# Tuning a minibinder against a Micrococcales S1 motif protein

The starting design is an 84-residue minibinder that pairs its first strand with a strand of its target, an S1 motif domain-containing protein from Micrococcales.

Target: MDPDWIEHRRSDDRERVGWMKPVDDGFVAIDLLGRPRTGVVDWLHAEETLDALGIGYLADPYELRLESGDWLRVRIAEVSSASVRVKKDDWGDMSAPQIYYEVPFPVHEDLLRSLSRPDGR

Starting design: MRYLVFEVPDNEEVKRAQGEMLEEYGFQAVPVPKDPDGRKNVFIIKDDDFDKFVEEISKEEGKKLSLEEAFNVQLERYLKKLNQ

Co-folded model of the target and the binder:
């Protein structure tokens, strides 16, 4: 984790929702996967962005870029500041074999990308 | 802080067992609405020190478990308690 990042918690429930990264005279909102979710904005804008995002996006579907260059549908299983563990999407089949992959933190979209609202929603 | 994205069957008995387990351990959990094609309930479970939980369950099972495996093992135990 970059030591310049400032942990952010929502004021109403103290939920840890990400970080503010200082850039020039402003901030970039950084989510729990280490992804920038804004451009360089003021503190209030970054705060409102992170508060609205919450943590629920960790449960979204994602795609992982394989060594072959193909994209595999995955779900996030575990997140820490050291790494992100994902698993092959089983589409609700609890009997399916569990196949796991490790993704470094911070997450880069060229390796792991969200399928939900990919164009900025 | 560590986050586990934990999936359970969409089943009232399983949800009740999970609720009892989370309460007993004091884990924080945020339910996530399932998508229209989902057949599971999804929870984001967070804690600063899952290592104690994982170590305890692994010792009882006689092998090293992942965090998700330890949760599944313990969930099965709680399900059995509810059915007795």
């Amino acid at each position: 984790m970059d030591p310049d990042w400032i942990e952010h918690r929502r004021s109403d429930d103290r939920e840890r929702v990400g970080w503010m990264k200082p850039v020039d005279d402003g901030f970039v909102a950084i989510d729990l996967l280490g992804r920038p979710r804004t451009g360089v904005v003021d503190w209030l804008h970054a705060e409102e962005t992170l508060d609205a995002l919450g943590i629920g996006y960790l449960a979204d579907p994602y795609e992982l870029r394989l060594e072959s260059g193909d994209w595999l549908r995955v779900r996030i299983a575990e997140v820490s500041s050291a790494s992100v563990r994902v698993k092959k999407d089983d589409w609700g089949d609890m009997s399916a074999p569990q196949i796991y992959y490790e993704v470094p933190f911070p997450v880069h979209e060229d390796l792991l990308r969200s399928l939900s609202r990919p164009d900025g929603r | 802080m560590r986050y586990l994205v934990f999936e359970v069957p969409d089943n009232e008995e399983v949800k009740r067992a999970q609720g009892e387990m989370l309460e007993e351990y004091g884990f924080q959990a945020v339910p996530v609405p399932k998508d229209p094609d989902g057949r599971k309930n999804v929870f984001i479970i967070k804690d600063d020190d899952f290592d104690k939980f994982v170590e305890e369950i692994s010792k009882e099972e006689g092998k090293k478990l992942s965090l998700e495996e330890a949760f599944n093992v313990q969930l099965e135990r709680y399900l059995k308690k509810l059915n007795q």

Binder Tyr3 and Val5 form backbone hydrogen bonds with target Val79 and Ala77. Binder side chains cover the target helix from Ile55 to Ala59, with salt bridges around them. All structures and binding effects here are computed, and none is an experimental result.

Each candidate mutates the incumbent, the best design so far. Mutated residues always belong to the binder, and their contact partners to the target.

## R2K/V5E/V30F

Problem: Arg2 forms a salt bridge with target Glu78, Val5 nestles among Leu58, Ala59, Ile76 and Ala77, and Val30 touches Ile55. What does R2K/V5E/V30F do?

Solution: Predicted affinity falls sharply, and no reliable pose emerges. Burying a charge at position 5 is a likely cause, though the mutations are not separated.

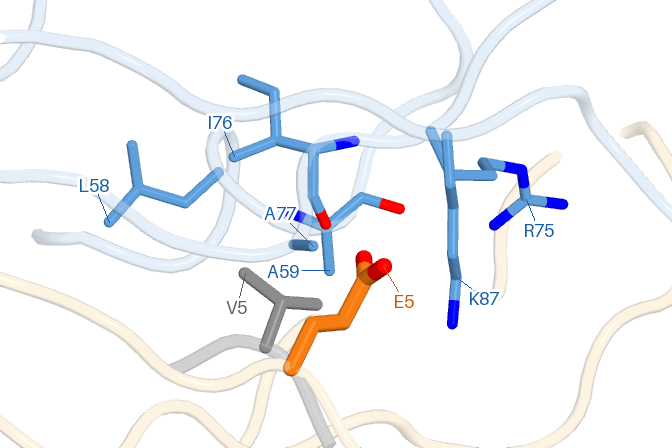
V5E laid onto the earlier pose, with the old side chain gray, the new one orange, and target residues including Leu58 and Ile76 blue. Only one of the repeated predictions is pictured each time, with dashes for its possible hydrogen bonds; the text counts only contacts that most of the models share.

## V5T/E7Y/E68A

Problem: Val5 has nonpolar partners, Glu7 lies near the like charge of target Asp90, and Glu68 bonds with Lys87 and Tyr100. How does V5T/E7Y/E68A fare?

Solution: It is predicted to be strongly deleterious, with uncertain placement. Added polarity at position 5 and the loss of Glu68's bonds may both contribute.

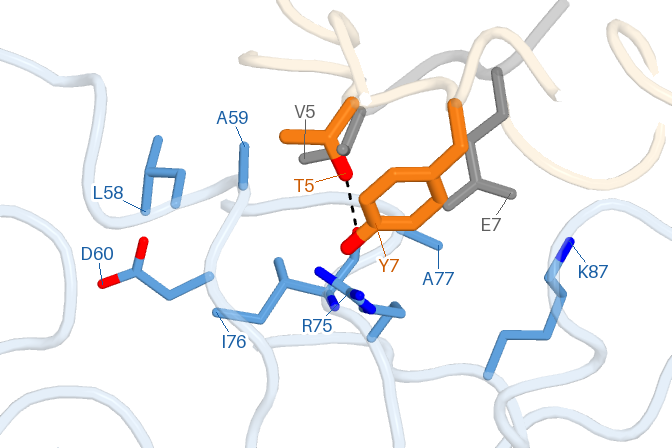
V5T and E7Y with target Leu58, Arg75 and Ile76.

## P9W

Problem: Pro9, in a loop, rests against target Met94. Does P9W suit this spot?

Solution: Predicted affinity falls, and the binder cannot be placed confidently. The loop may need proline's rigidity or lack room for tryptophan.

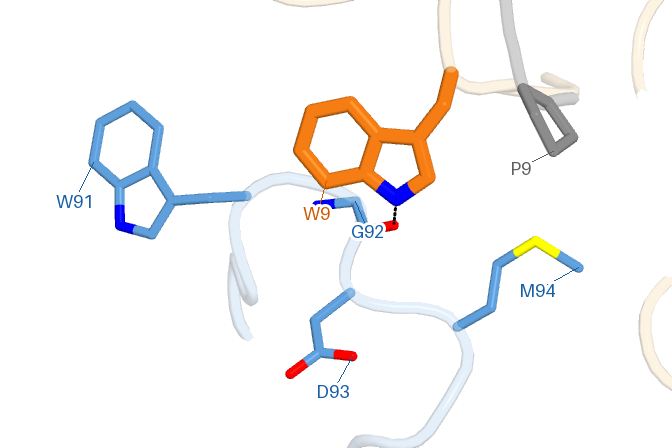
P9W with target Trp91 and Met94.

## V5D/D35E/L67N

Problem: Val5 sits against target Leu58 and Ile76, Asp35 pairs with Arg75, and Leu67 leans on Glu78. What follows from V5D/D35E/L67N?

Solution: The predicted loss is large and the pose unresolved. Aspartate, charged and poorly suited to strands, is a plausible culprit at position 5.

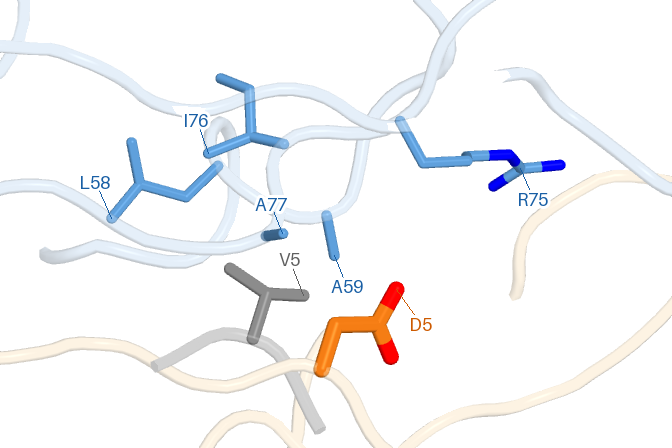
V5D with target Leu58, Ile76 and Ala77.

## K40R/K46D/D47V

Problem: Lys40 touches target Gly92, Lys46 pairs with Glu15, and Asp47 has no regular partner. What about K40R/K46D/D47V?

Solution: The set is predicted to be deleterious and yields no dependable pose. Reversing the charge at position 46 may turn attraction to Glu15 into repulsion.

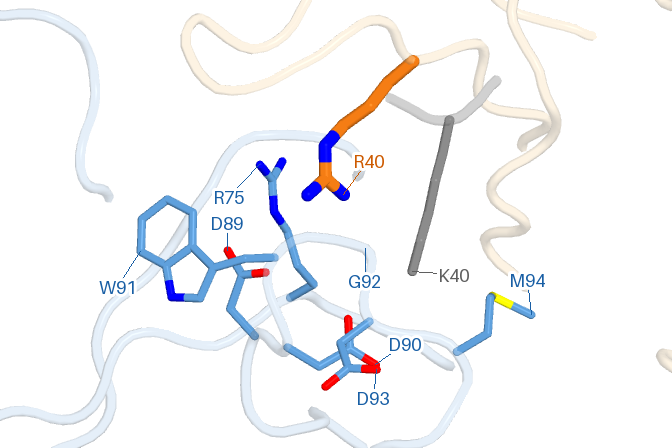
K40R with target Arg75, Trp91 and Gly92.

## K40Y/I44T/L67F

Problem: Lys40 meets target Gly92, Ile44 covers Ile55, Gly56 and Leu58, and Leu67 contacts Glu78. Does K40Y/I44T/L67F matter?

Solution: It is predicted to be neutral and is not kept. In a shifted pose, Tyr40 lies against and hydrogen-bonds to Arg75, Thr44 touches Glu15, and Phe67 disengages. The gains may offset losses such as binder Lys46's salt bridge.

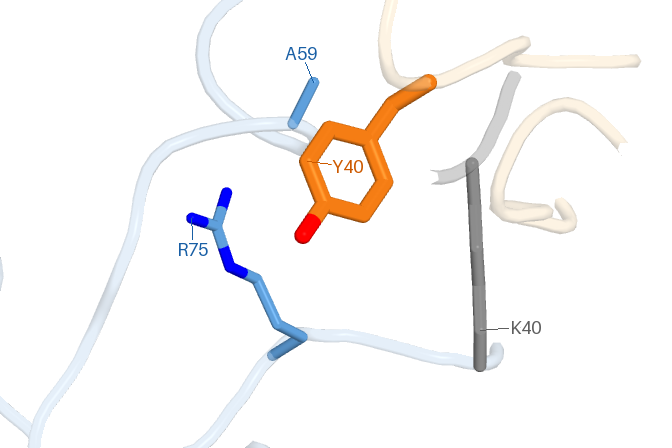
K40Y with target Ala59 and Arg75, the old binder laid onto the new pose.

## Y3M/L4M/I44M

Problem: Tyr3 contacts target Leu32, Leu58 and Val79, Leu4 grazes Ala77 and Glu78, and Ile44 covers the target helix. How does Y3M/L4M/I44M compare?

Solution: Predicted affinity drops, leaving the arrangement uncertain. Flexible methionines may fit less snugly than the ring and branched side chains they replace.

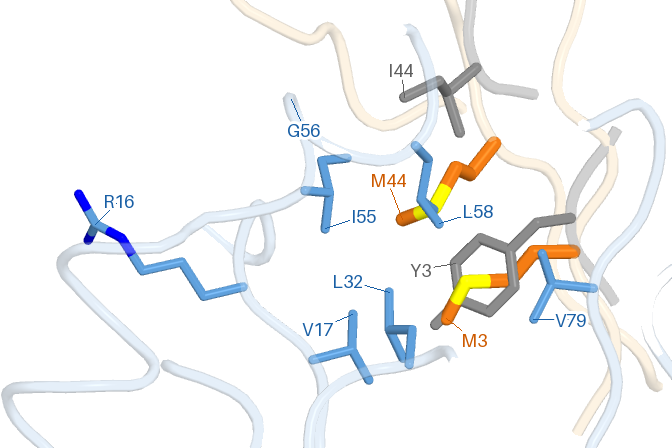
Y3M and I44M with target Leu32, Ile55 and Leu58.

## E68D

Problem: Glu68 makes a salt bridge to target Lys87 and a hydrogen bond to Tyr100. What if E68D shortens it?

Solution: The predicted effect is neutral, so the incumbent stays. Asp68 keeps both bonds and rests on Tyr100, suggesting that either acid can reach.

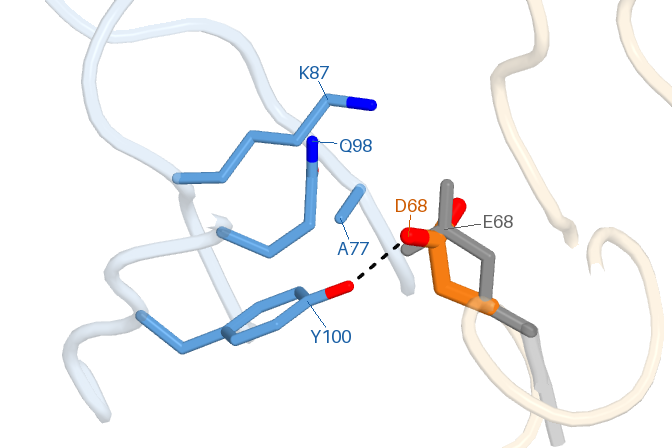
E68D with target Lys87 and Tyr100.

## Q28R

Problem: Gln28, in a loop, makes no lasting target contact. What does Q28R bring?

Solution: Predicted affinity is essentially unchanged, and glutamine stays. Arg28 forms a salt bridge with target Glu15, which may only repay the cost of shedding water.

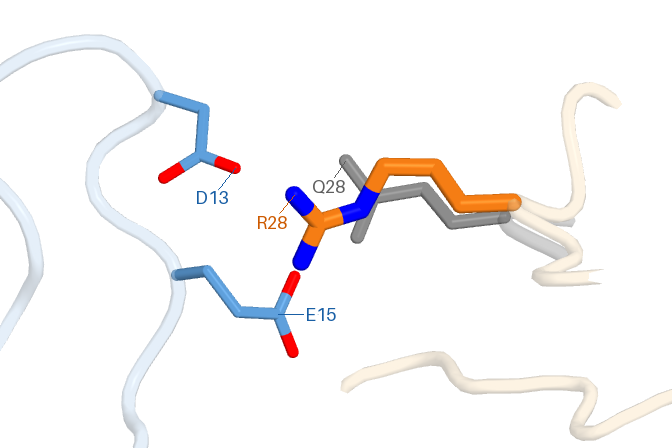
Q28R with target Asp13 and Glu15.

## R2I

Problem: Arg2, on the first strand, pairs with target Glu78. What happens when R2I removes its charge?

Solution: Predicted affinity rises, and this candidate becomes the incumbent. Ile2 only brushes Val79 and Ser80, while binder Glu7 no longer sits near target Asp90. Isoleucine's preference for strands may matter more than its contacts.

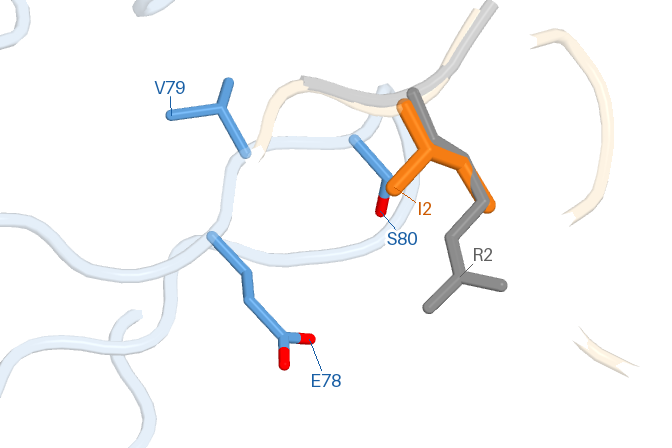
R2I with target Glu78, Val79 and Ser80.

## V5W

Problem: Val5 fits against target Leu58, Ala59 and Ile76 and bonds to Ala77's backbone. What comes of enlarging it with V5W?

Solution: The mutation is predicted to be strongly deleterious. The pose moves, Trp5 finds no stable partner, and binder Tyr3 loses its backbone bond to target Val79. The bulky ring probably pries the strands apart.

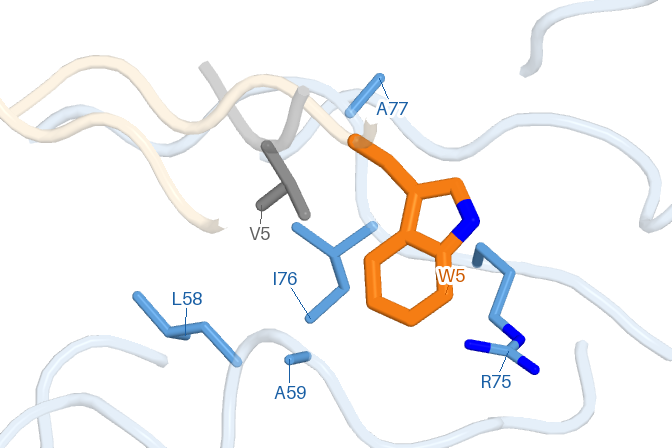
V5W with target Leu58, Ala59 and Ile76.

## V32F/P36K/E68H

Problem: Val32 touches target Ala59, Pro36 touches Pro61, and Glu68 bonds with Lys87 and Tyr100. Where does V32F/P36K/E68H lead?

Solution: It is predicted to be strongly beneficial, and all three mutations carry forward. Phe32 spans Gly56 and Ala59, while Lys36 skims Asp60. His68 settles among Ala77, Glu78, Lys87 and Tyr100, hydrogen-bonding to Tyr100 and, through its backbone, to Glu78. Binder Glu7 gains a salt bridge with target Arg75. Broader packing plausibly helps, but this candidate alone cannot apportion credit.

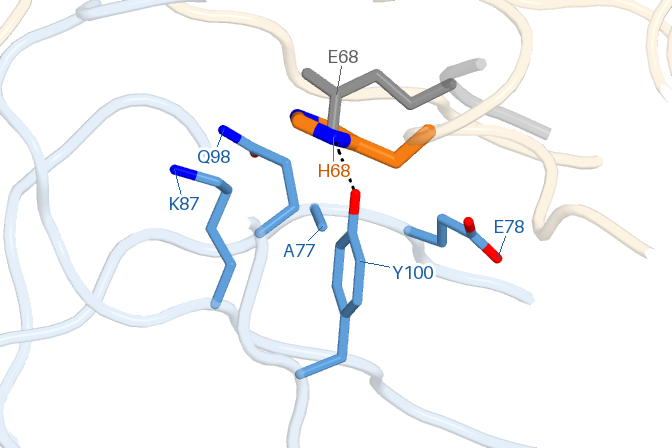
E68H with target Ala77, Glu78, Lys87 and Tyr100.

## Q28R/P31Y/F53H

Problem: Loop residues Gln28 and Pro31 and helical Phe53 all lack steady target partners. Does Q28R/P31Y/F53H make a difference?

Solution: Predicted affinity falls steeply. None of the replacements engages the target, yet the pose shifts and binder Val5 leaves target Leu58. Direct contacts at the mutated sites offer no explanation, so the binder's own fold may be disturbed.

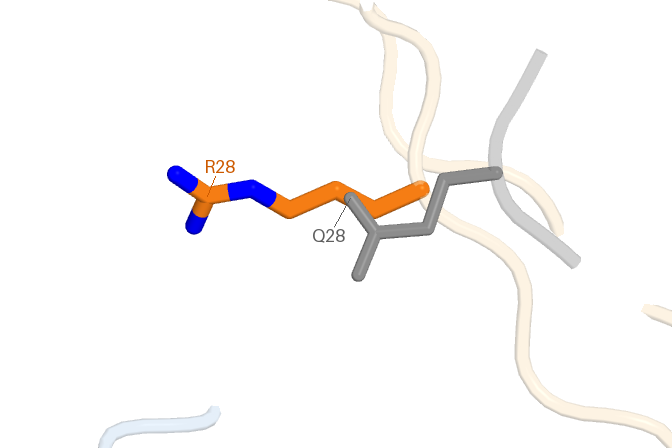
Q28R, with no target residue near enough to draw.

## S66I

Problem: Ser66, in a loop, lightly touches target Glu78, Arg85 and Tyr100. How does S66I fare?

Solution: A large fall in affinity is predicted, without a trustworthy pose. Isoleucine may crowd this polar spot or distort the loop.

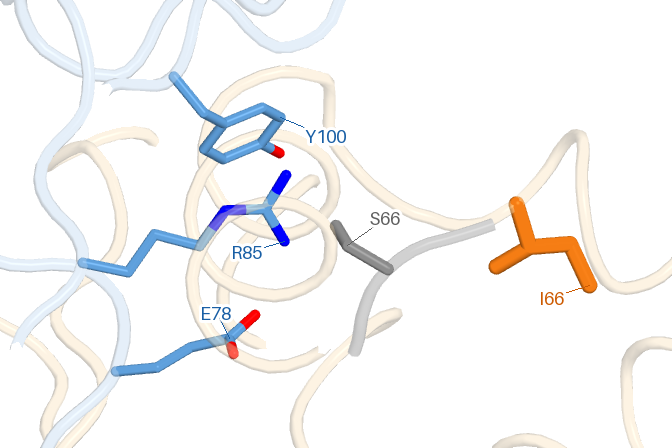
S66I laid onto the earlier pose, with target Glu78, Arg85 and Tyr100.

## M1F/V5N/E7W

Problem: Met1 grazes target Arg16, Val79 and Ser80, and Val5 contacts Leu58, Ile76 and Ala77. Glu7 pairs with Arg75 and touches Trp91 and Gly92. What does M1F/V5N/E7W do?

Solution: It is predicted to be highly deleterious, and the placement is doubtful. A polar residue at position 5 and removal of Glu7's charge are both suspects.

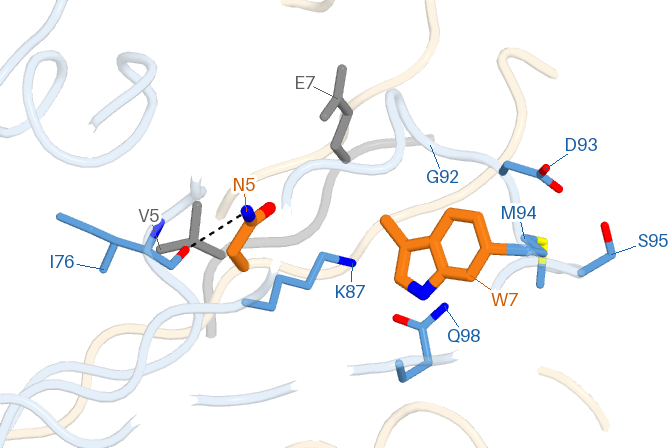
E7W and V5N with target Ile76, Gly92 and Met94.

## I2R/F32V/S66T

Problem: Ile2 brushes target Val79, Phe32 covers Gly56 and Ala59, and Ser66 skims Glu78, Arg85 and Tyr100. What results from I2R/F32V/S66T?

Solution: Predicted affinity falls markedly. Arg2 regains Glu78 but approaches the like-charged Arg85, Val32 reaches only Ala59, and Thr66 presses on Arg85 and Tyr100. Repulsion, reduced helix coverage and branching at position 66 could each contribute.

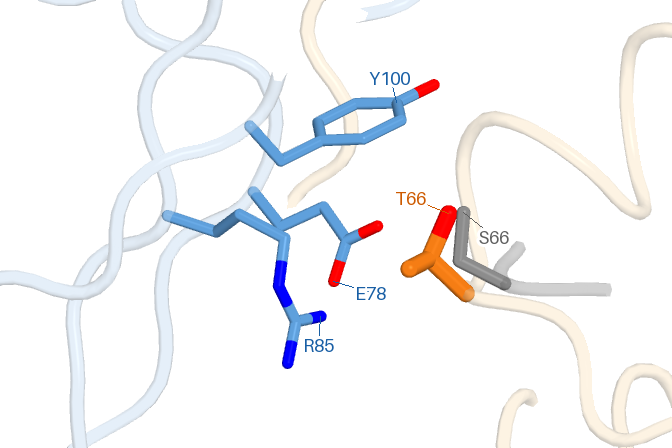
S66T with target Glu78, Arg85 and Tyr100.

## H68E

Problem: His68 lies among target Ala77, Glu78, Lys87 and Tyr100. What if H68E restores the original glutamate?

Solution: The reversal is predicted to be strongly deleterious. Glu68 bonds with Lys87 and Tyr100 but lacks histidine's packing, and binder Glu7 loses target Arg75. This single mutation isolates position 68, where a fitted ring appears to outweigh a salt bridge.

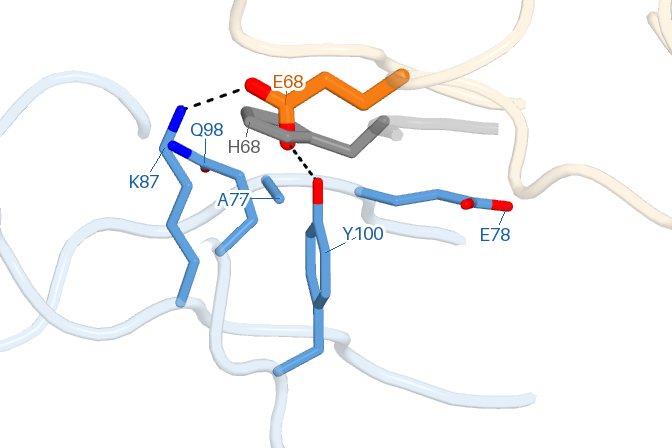
H68E with target Ala77, Glu78, Lys87 and Tyr100.

## Y3L

Problem: Tyr3 hydrogen-bonds to target Glu15, rests on Leu32 and Leu58, and pairs with Val79's backbone. How does Y3L compare?

Solution: Predicted affinity drops sharply, and no convincing pose remains. Leucine is hydrophobic too, so tyrosine's ring, hydroxyl or both probably matter.

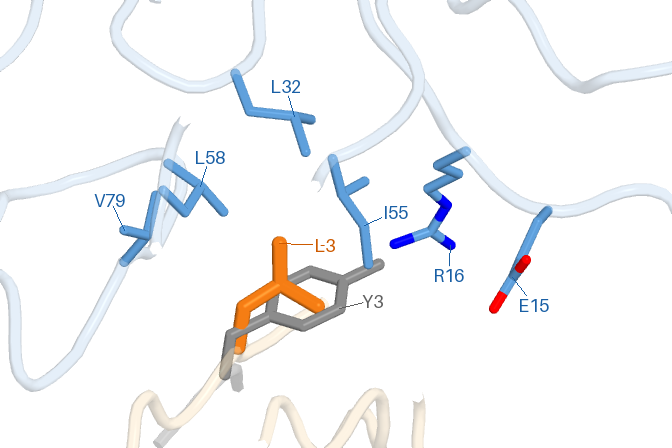
Y3L with target Glu15, Leu32 and Leu58.

## V5A/R39Q/L67K

Problem: Val5 contacts target Leu58, Ile76 and Ala77, Arg39 engages Gly56, Ala59 and Asp60, and Leu67 meets Glu78. What follows from V5A/R39Q/L67K?

Solution: The set is predicted to be strongly deleterious. Ala5 retains only Ala77, Gln39 disengages, and Lys67 gains a salt bridge with Glu78. That bridge apparently cannot make up for the lost packing and Arg39's bonds.

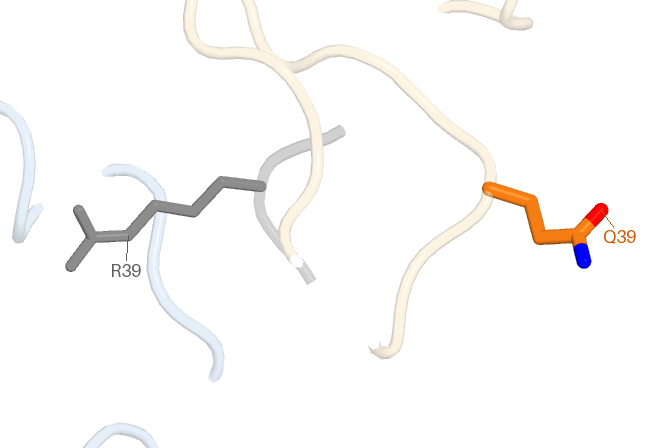
R39Q, the old binder laid onto the new pose, with no target residue near enough to draw.

## What the predictions favor

The best design carries R2I/V32F/P36K/E68H, with a confidently modelled interface and predicted affinity far above that of the start.

Final design: MIYLVFEVPDNEEVKRAQGEMLEEYGFQAVPFPKDKDGRKNVFIIKDDDFDKFVEEISKEEGKKLSLHEAFNVQLERYLKKLNQ

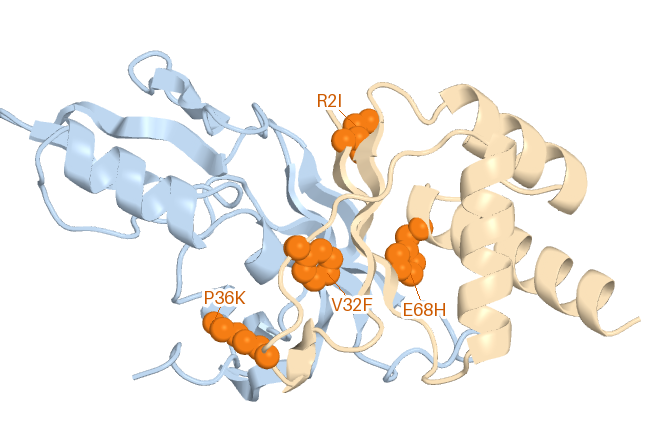
The final complex, target pale blue and binder pale orange, with side chains that differ from the start as orange spheres.

The predictions favor a binder strand paired with target Ala77 and Val79, carrying tyrosine at position 3 and a compact, nonpolar valine at 5. Every candidate replacing Val5 fares much worse, though only tryptophan is tested alone. Isoleucine is preferred to arginine at position 2, and histidine to glutamate at 68, beside target Lys87 and Tyr100.

Around this core, the models favor binder Pro9 against target Met94 and a small serine at 66. Less direct evidence supports binder Phe32 over the target helix, and binder Glu7, Arg39 and Lys46 opposite target Arg75, Asp60 and Glu15, respectively.

The predictions argue against bulk or polarity at position 5, removing the ring at 3, and assuming that residues without target contacts are free to change. They also discourage trading close packing for an extra salt bridge.